The target is a DUF4440 domain-containing protein from Pseudomonadota, possibly a single domain of it.

Target sequence: MTITLNFQPIDKIRKQVKSKLWLGLVMATSLTVPTLANAEITQRDIDNYATAMAAAANAKSISRVASLVADDALISVSRKGKTTTLNKSNYLNLLQNNWSKATQYRYDIQLNNVVSSGNQAKADAVTTEVIVENNGTTRLVTTSRITFTKSGNSVLLSRAISQLVIEKH

Starting minibinder sequence: SEEDEEELQRLVLELLDAMEEKDVERYLEVAERYIRLAFRRGVSDEAISRFFNYLQFNGGADDEMEERFLRRWQRLKRERERR

Structure prediction before any mutation:
């Protein structure tokens, strides 16, 4: 009689942590943990998303932004202790409102510390929007954790948990 | 030091226990202790954040745990900057 054990992700991590070598490697470097065998989302996919989203937003193209966001996406934004959850439509409307106010608009997103497995990935993000209006400039800085999912050849924002800071000039 | 490495190991095992039990308060408390020790040892913010991304992604953290962790992480970074 052979008993087959199925390791849960937590059990696998626990075994690795009890090996002091693994913990030292994690602490000493920002090494990419081995996701290569199972990862469908690559670092190149994540870099391409960042470039595509910035290009789409800077072009004020709602359709191009929409193509980068999963239909069932949920985006949580917290500011001063109050949290609002946006679906895809809410998020797109918010962007369009920002664009309608702006005489100039700039969007930048930087993705870091990516981990991936299967058709999903998670990354740290810093998103900066600059909205220039006749009466001043507003800078929105959003720090978030974004979950991506791959559907076919497309990498889409699926979930984000975010903290927003608003700076006025 | 060897003592700090052993403490970090204990803290990580406790983080995993809290995640398995879905004990968000314990998870955050232990995470804060981990981060403060990592700060004292000069571990970069990138390494800390990547570790918690790895842990939460693979350990099945729910949205509440991740949201509250993000707030705690930002606060701890701000506190360090004031010193």

All structures and outcomes described here are computed, and none was measured in an experiment.

## Mutant 1: A47L/R50K

Both substitutions lie in binder helix 3, where Ala47 grazes the target's Thr29 and Arg50 rests against its Ser30, Thr32 and Asn113. Predicted binding is unchanged, and the starting design remains the incumbent. Leu47 meets Thr29 more fully, while Lys50 keeps only Asn113. The gain and loss may cancel, or neither may matter much.

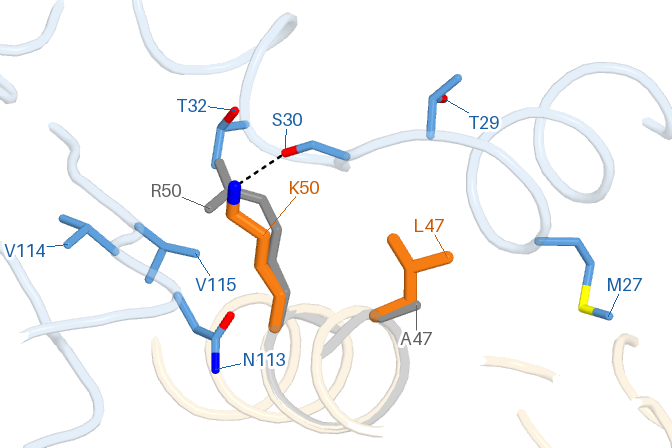
A47L/R50K near target Thr29, Ser30, Thr32 and Asn113, with old side chains in gray, new ones in orange and target residues in blue. Here and below, any dashes link polar atoms that lie close in one sampled model; some don't hold up in repeat predictions, and the text doesn't count them.

## Mutant 2: Q9H/S49D

Gln9, in binder helix 1, hydrogen-bonds to the backbone of target Val17 and Lys18 and touches Leu23. Ser49, in helix 3, hydrogen-bonds to target Asp124. The mutant ranks lower and is discarded. Its placement is too uncertain to assign contacts. Repulsion between the new Asp49 and Asp124 is a plausible cause, although the substitutions are not tested separately.

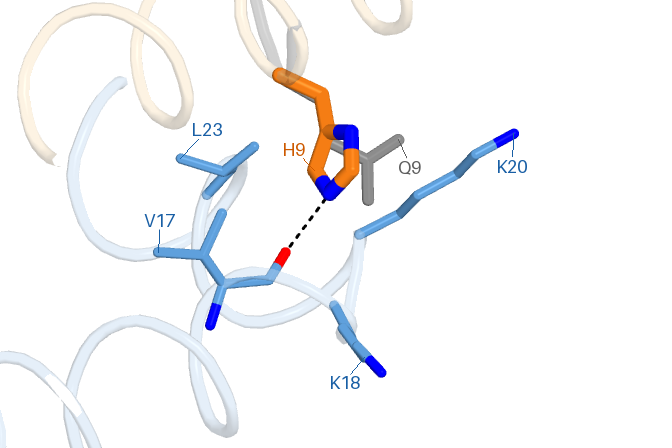
Q9H beside target Val17, Lys18, Lys20 and Leu23.

## Mutant 3: N53W/R71T

Asn53, in binder helix 3, hydrogen-bonds to the target's Asp124, Arg145 and Asn113 backbone and lies against Val115. Arg71, in helix 4, touches target Gln163. Predicted binding is reduced, so the incumbent stays. No reliable complex emerges. Tryptophan is probably too bulky for this polar site and unable to reproduce the amide's hydrogen bonds, though Thr71 may also contribute.

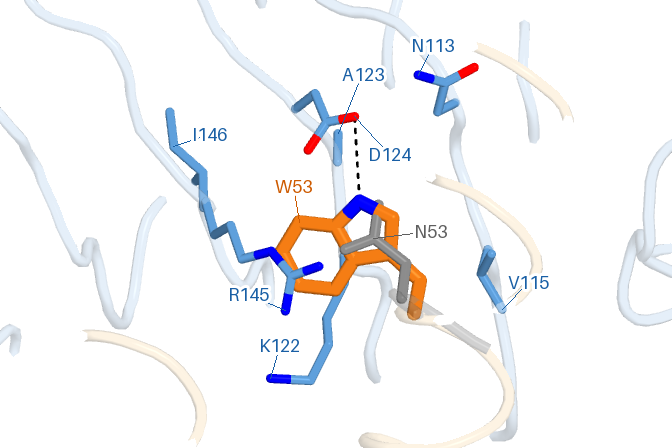
N53W among target Asn113, Val115, Asp124 and Arg145.

## Mutant 4: F57G/E67D

Phe57, in binder helix 3, covers target Val115, Ser116, Ser117, Gln120 and Lys122. Glu67, in helix 4, hydrogen-bonds to target Ser78 and Thr83 and touches Ile161. This pair ranks lower and is dropped. The binding mode is unresolved. Glycine removes the packing surface and tends to destabilize helices, while the shorter aspartate may not reach the hydroxyl groups.

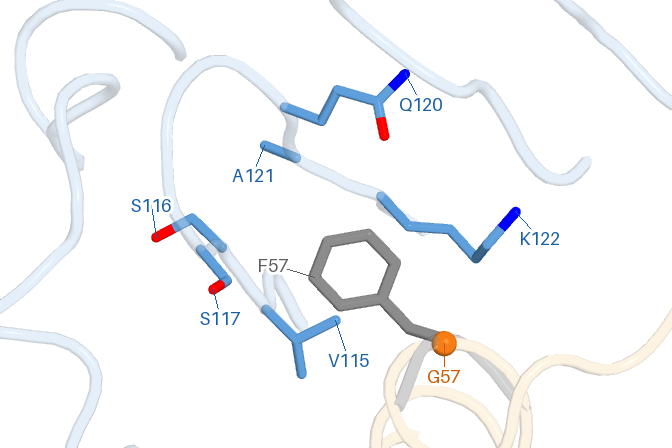
F57G, laid onto the earlier design's pose, with target Val115, Ser116, Ser117, Gln120 and Lys122.

## Mutant 5: V12I/Q74N

Val12, in binder helix 1, contacts target Val17, and Gln74, in helix 4, brushes target Thr143. The mutant ranks level with the incumbent, which is retained. Ile12 preserves the Val17 contact and Asn74 hydrogen-bonds to Thr143, but binder Gln9 loses its bond to the Lys18 backbone. These conservative changes appear to leave the overall fit similar.

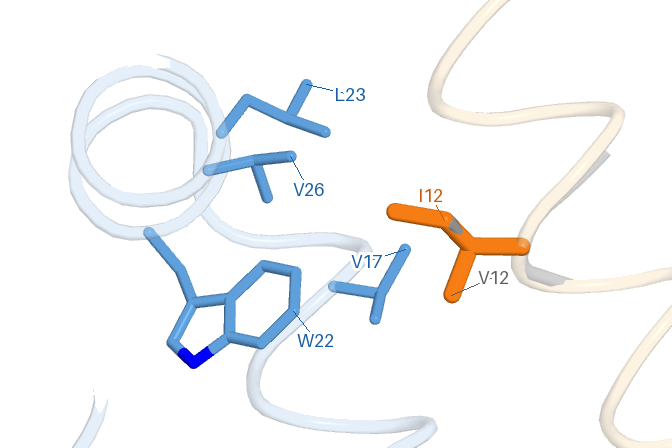
V12I near target Val17, Trp22, Leu23 and Val26.

## Mutant 6: Q9E/Y54F

Binder Gln9 bonds to the target backbone at Val17 and Lys18. Tyr54, in helix 3, lies against target Ile13, Trp22 and Val33 and hydrogen-bonds to Gln16. Predicted binding is about the same, and neither substitution is kept. Glu9 touches only Leu23, and Phe54 only Ile13. The hydrogen bonds at both positions disappear without an evident penalty, suggesting that they are dispensable here.

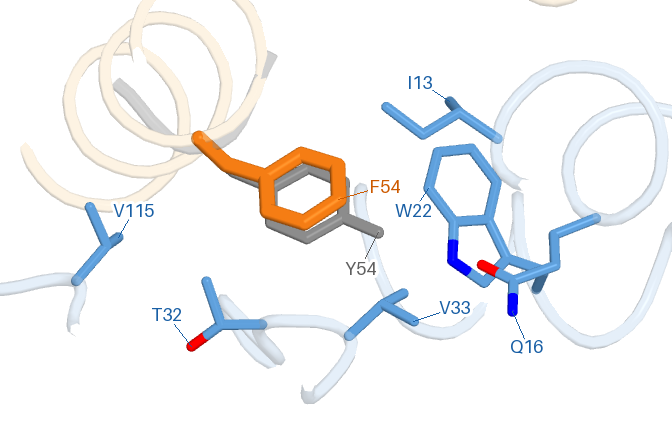
Y54F with target Ile13, Gln16, Trp22 and Val33.

## Mutant 7: Q9L/L16M

In binder helix 1, Gln9 contacts target Val17, Lys18 and Leu23, while Leu16 sits against Ile10, Ile13 and Arg14. The ranking does not shift appreciably, and the incumbent stands. Leu9 makes nonpolar contacts with Val17 and Leu23. Met16 keeps the old partners, adds Val17 and forms a backbone hydrogen bond to Arg14. The extra packing may be offset by lost hydrogen bonds, including that from binder Tyr54 to target Gln16.

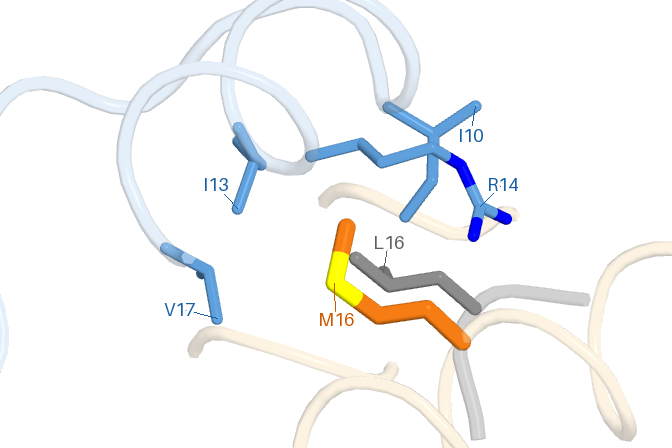
L16M against target Ile10, Ile13, Arg14 and Val17.

## Mutant 8: E5A/F52R

Glu5, in binder helix 1, makes only marginal contact with target Leu23, as does Phe52, in helix 3, with target Arg145. Predicted binding is reduced, and the mutant is set aside. It cannot be placed reliably, which the loss of such slight contacts does not explain. Arg52 might repel Arg145 or disturb the binder's own fold.

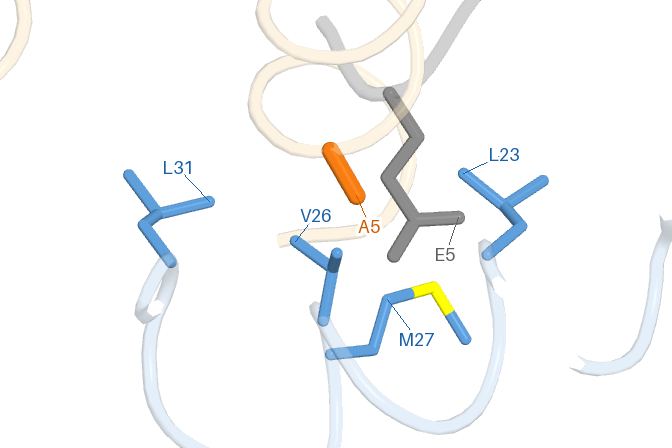
E5A near target Leu23, Val26, Met27 and Leu31.

## Mutant 9: E66W/L70Y

In binder helix 4, Glu66 forms a salt bridge with target Lys122, and Leu70 contacts target Ser162 and Gln163. The mutant ranks below the incumbent and is not kept. Its contacts cannot be determined. Tryptophan cannot supply the salt bridge, and large rings one helical turn apart may crowd the interface, but neither substitution can be blamed alone.

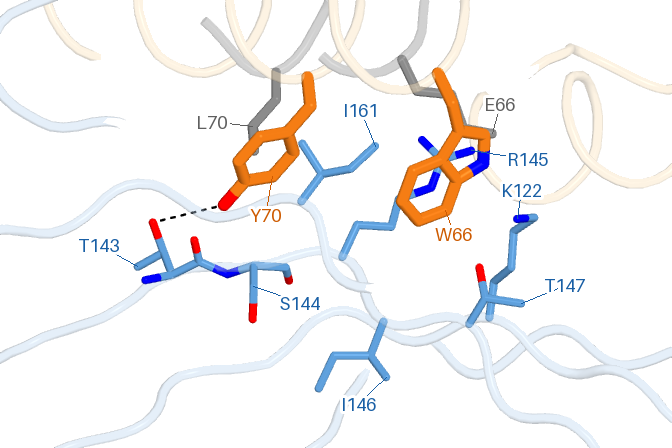
E66W/L70Y with target Lys122, Thr143, Arg145 and Ile161.

## Mutant 10: V43F/F57N

Val43, in a binder loop, lightly touches target Met27, and Phe57 spans the target strands around Val115 and Lys122. With these substitutions the design ranks lower, leaving the incumbent in place. The modelled arrangement is uncertain. A small polar asparagine probably covers this surface poorly, and the larger Phe43 could also interfere.

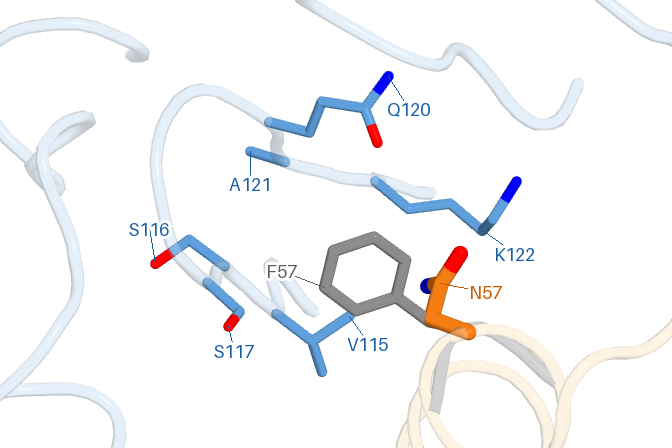
F57N, superimposed on the earlier design's pose, beside target Val115, Ser117, Gln120 and Lys122.

## Mutant 11: F52I/E67L

Binder Phe52 skims target Arg145, while Glu67 hydrogen-bonds to target Ser78 and Thr83. Predicted binding is reduced, and the pair is rejected. No dependable pose is available. Leucine cannot accept hydrogen bonds through its side chain, so this result and mutant 4 are consistent with a preference for a long polar residue at position 67. Position 52, however, also changes in the lower-ranking mutant 8 and may matter itself.

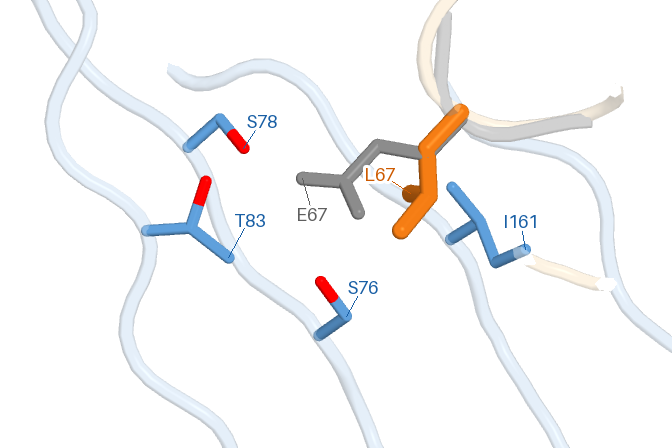
E67L, laid onto the earlier design's pose, near target Ser76, Ser78, Thr83 and Ile161.

## Mutant 12: K22R/L70F

Lys22, in a binder loop, has no persistent target contact, and Leu70 touches target Ser162 and Gln163. Predicted binding is greatly improved, and this mutant becomes the incumbent, carrying both substitutions forward.

Phe70 keeps the leucine's partners and extends across Thr143, Ser144, Arg145 and Ile161. Binder Glu67 gains a hydrogen bond to target Ser76, while some packing is lost at binder Gln9, Tyr54 and Asp63. Arg22 still makes no lasting contact. Broader coverage of adjacent strands by the flat ring is the likelier explanation, although an indirect effect of Arg22 is not excluded.

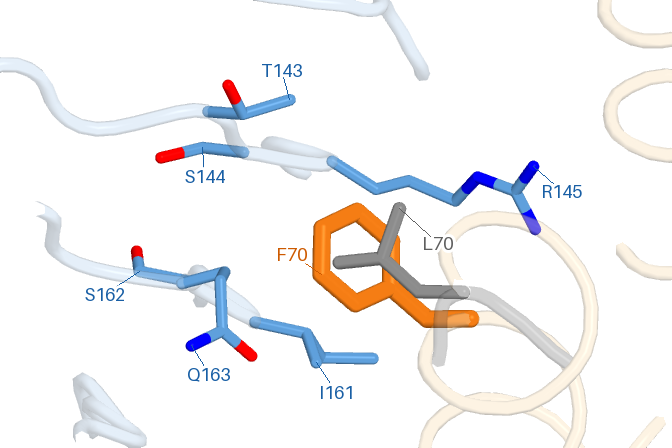
L70F against target Thr143, Ser144, Arg145, Ile161, Ser162 and Gln163.

## Mutant 13: Q9H/F57L

In the incumbent, Gln9 bonds to the backbone of target Val17 and Lys18 and touches Trp22. Phe57 covers target Val115, Ser116, Ser117, Gln120 and Lys122. The mutant ranks far higher and takes over as the incumbent, adding both substitutions to K22R/L70F.

His9 keeps the Val17 backbone bond and nestles against Val17 and Leu23. Leu57 retains the ring's partners except Gln120. Binder Asn58 now hydrogen-bonds to target Ser117, and binder Glu46 reaches target Asn113. The smaller leucine may let helix 3 seat better, though the gain belongs to the pair. The presence of His9 here also points to Asp49 as the more likely problem in mutant 2.

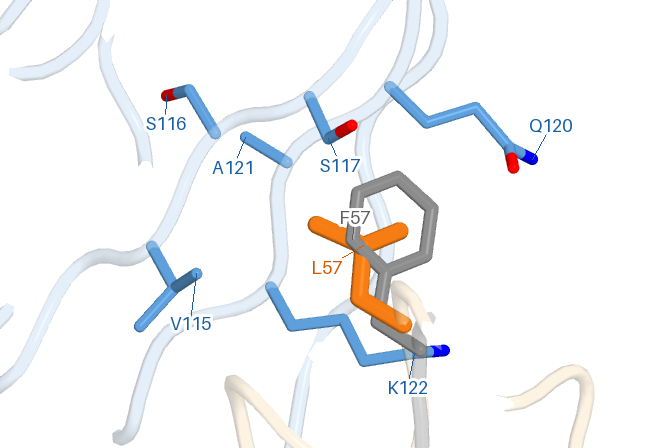
F57L with target Val115, Ser116, Ser117, Gln120 and Lys122.

## Mutant 14: L13F/L57F

Leu13, in binder helix 1, touches target Val17, and Leu57 rests on target Val115, Ser116, Ser117 and Lys122. Predicted binding is sharply reduced, so both leucines stay. Phe13 adds Arg14 and Lys18, and Phe57 regains Gln120. However, binder Glu46, Asn53 and Tyr54 lose contact with target Asn113, Lys122 and Val115, respectively. The larger rings may make local contacts at the expense of the fit along helix 3.

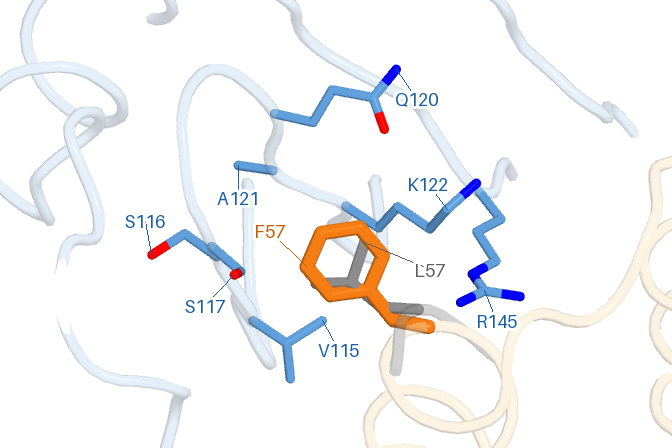
L57F near target Val115, Ser117, Gln120, Lys122 and Arg145.

## Mutant 15: E6D/L55K

Glu6, in binder helix 1, forms a salt bridge with target Lys20, and Leu55, in helix 3, just reaches target Ile13. The mutant ranks far lower and is abandoned. Its position on the target is poorly defined. Aspartate may be too short for the salt bridge, or the charged Lys55 may disrupt nonpolar packing near Ile13 or within the binder.

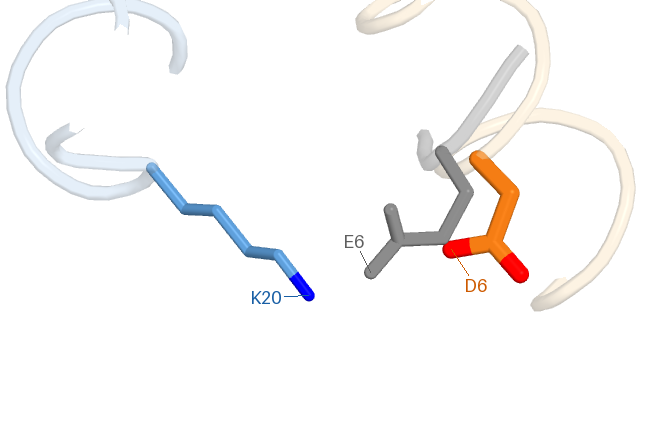
E6D, placed on the earlier design's pose, beside target Lys20.

## Mutant 16: Y34F/F70E

Tyr34, in binder helix 2, has no stable target contact. Phe70 lies across target Thr143, Ser144, Arg145, Ile161 and Ser162. Predicted binding is essentially unchanged, and the incumbent is kept.

Phe34 reaches target Met27. Glu70 touches only Arg145 and Ile161 but forms a salt bridge with the arginine. Binder Ser49 gains hydrogen bonds to Arg145, while Gln56 loses its own, and binder Glu67 loses its bond to target Ser76. Charge pairing, perhaps helped by Phe34, appears to compensate for the missing ring.

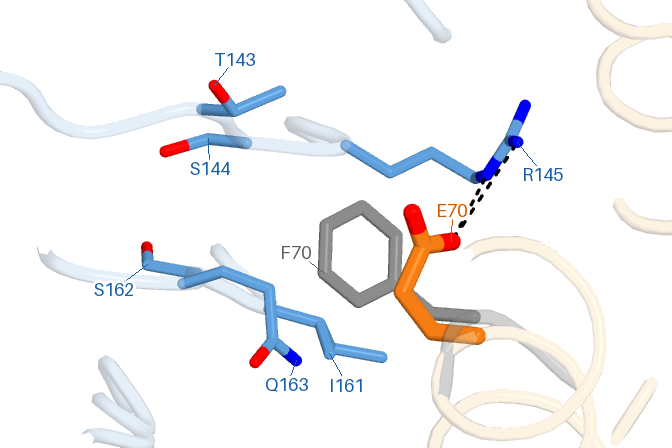
F70E with target Thr143, Arg145, Ile161 and Ser162.

## Mutant 17: Q56F/L57Y

In binder helix 3, Gln56 hydrogen-bonds to target Arg145, and Leu57 contacts target Val115, Ser116, Ser117 and Lys122. This combination ranks much lower and is not adopted. Phe56 touches Arg145 without the hydrogen bond. Tyr57 bonds to Ser117 and still meets Lys122, but leaves Val115 and Ser116, and binder Asn58 loses its bond to Ser117. The tyrosine's polar contacts apparently do not make up for these losses.

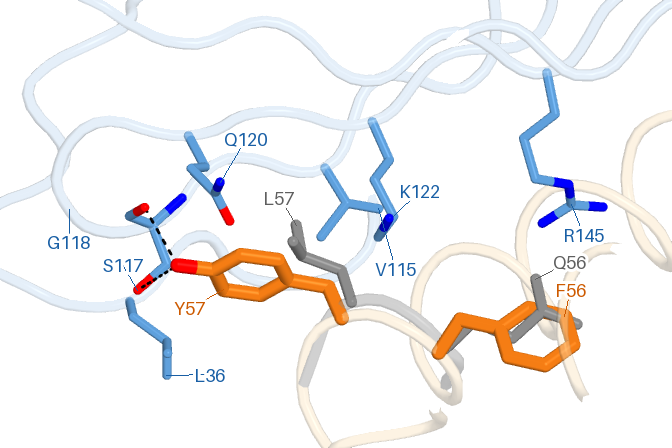
Q56F/L57Y near target Ser117, Gln120, Lys122 and Arg145.

## Mutant 18: L57F/F70L

These substitutions restore the starting residues at binder Leu57, which lies by target Val115 and Lys122, and Phe70, which spans the strands bearing target Arg145 and Ile161. Predicted binding is greatly reduced, and the incumbent holds.

Phe57 again reaches Gln120, while Leu70 touches only Thr143, Ser162 and Gln163. Binder Glu46, Tyr54 and Asn58 lose contacts with target Asn113, Val115 and Ser117, despite small gains at binder Asp63 and Phe69. Because His9 and Arg22 remain, they are insufficient to sustain the incumbent's rank. The side chains at 57 and 70 therefore matter, though their shares are not separated.

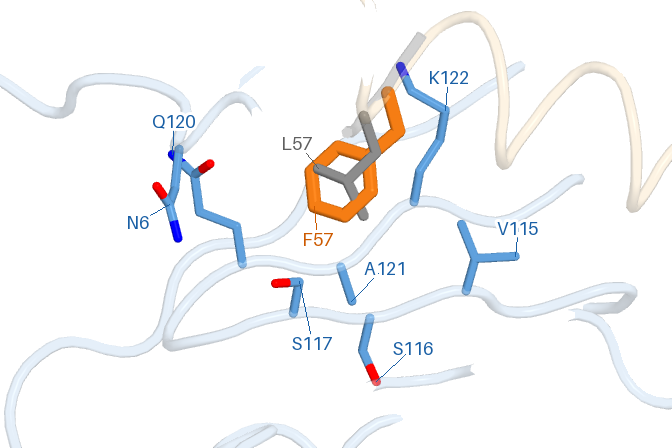
L57F beside target Val115, Ser116, Ser117, Gln120 and Lys122.

## Final design and target preferences

The best design is mutant 13, which carries Q9H/K22R/F57L/L70F. It ranks far higher than the starting design, and its interface is predicted with confidence.

Final sequence: SEEDEEELHRLVLELLDAMEERDVERYLEVAERYIRLAFRRGVSDEAISRFFNYLQLNGGADDEMEERFFRRWQRLKRERERR

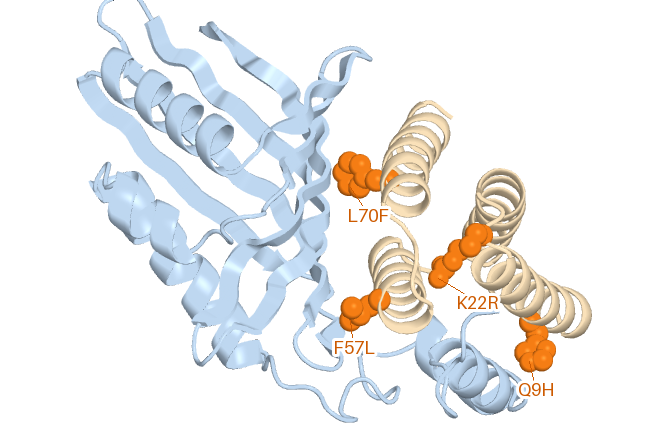
The final complex, with the target in pale blue, the binder in pale orange and the side chains that differ from the start as orange spheres.

Against the target's helical region, the predictions favor aliphatic side chains at binder positions 12, 13 and 16, facing target Ile10, Ile13 and Val17. These are flanked by acidic residues, with binder Glu6 pairing with target Lys20, and binder Asp17 and Glu20 with target Arg14. Position 9 tolerates varied chemistry, with histidine in the best design.

Against the target's strands, they favor a medium-sized nonpolar residue at binder position 57, where leucine covers target Val115 and Lys122. Binder Ser49, Asn53 and Gln56 supply neutral hydrogen-bonding groups for target Asp124 and Arg145. At position 70, the predictions favor phenylalanine spanning the strands, while glutamate paired with Arg145 ranks similarly alongside Y34F. Acidic binder residues at 63, 66 and 67 complement target Lys122, Arg159 and Ser76.

Since every mutant changes two positions, the features to avoid are inferences. The predictions argue against an acid facing target Asp124, bulky rings in place of binder Asn53, Gln56 or Glu66, and shortening the glutamates at 6 and 67 or making the latter nonpolar. At position 57, they favor leucine over glycine, asparagine and aromatic rings, whose added local contacts may cost the surrounding helix its fit.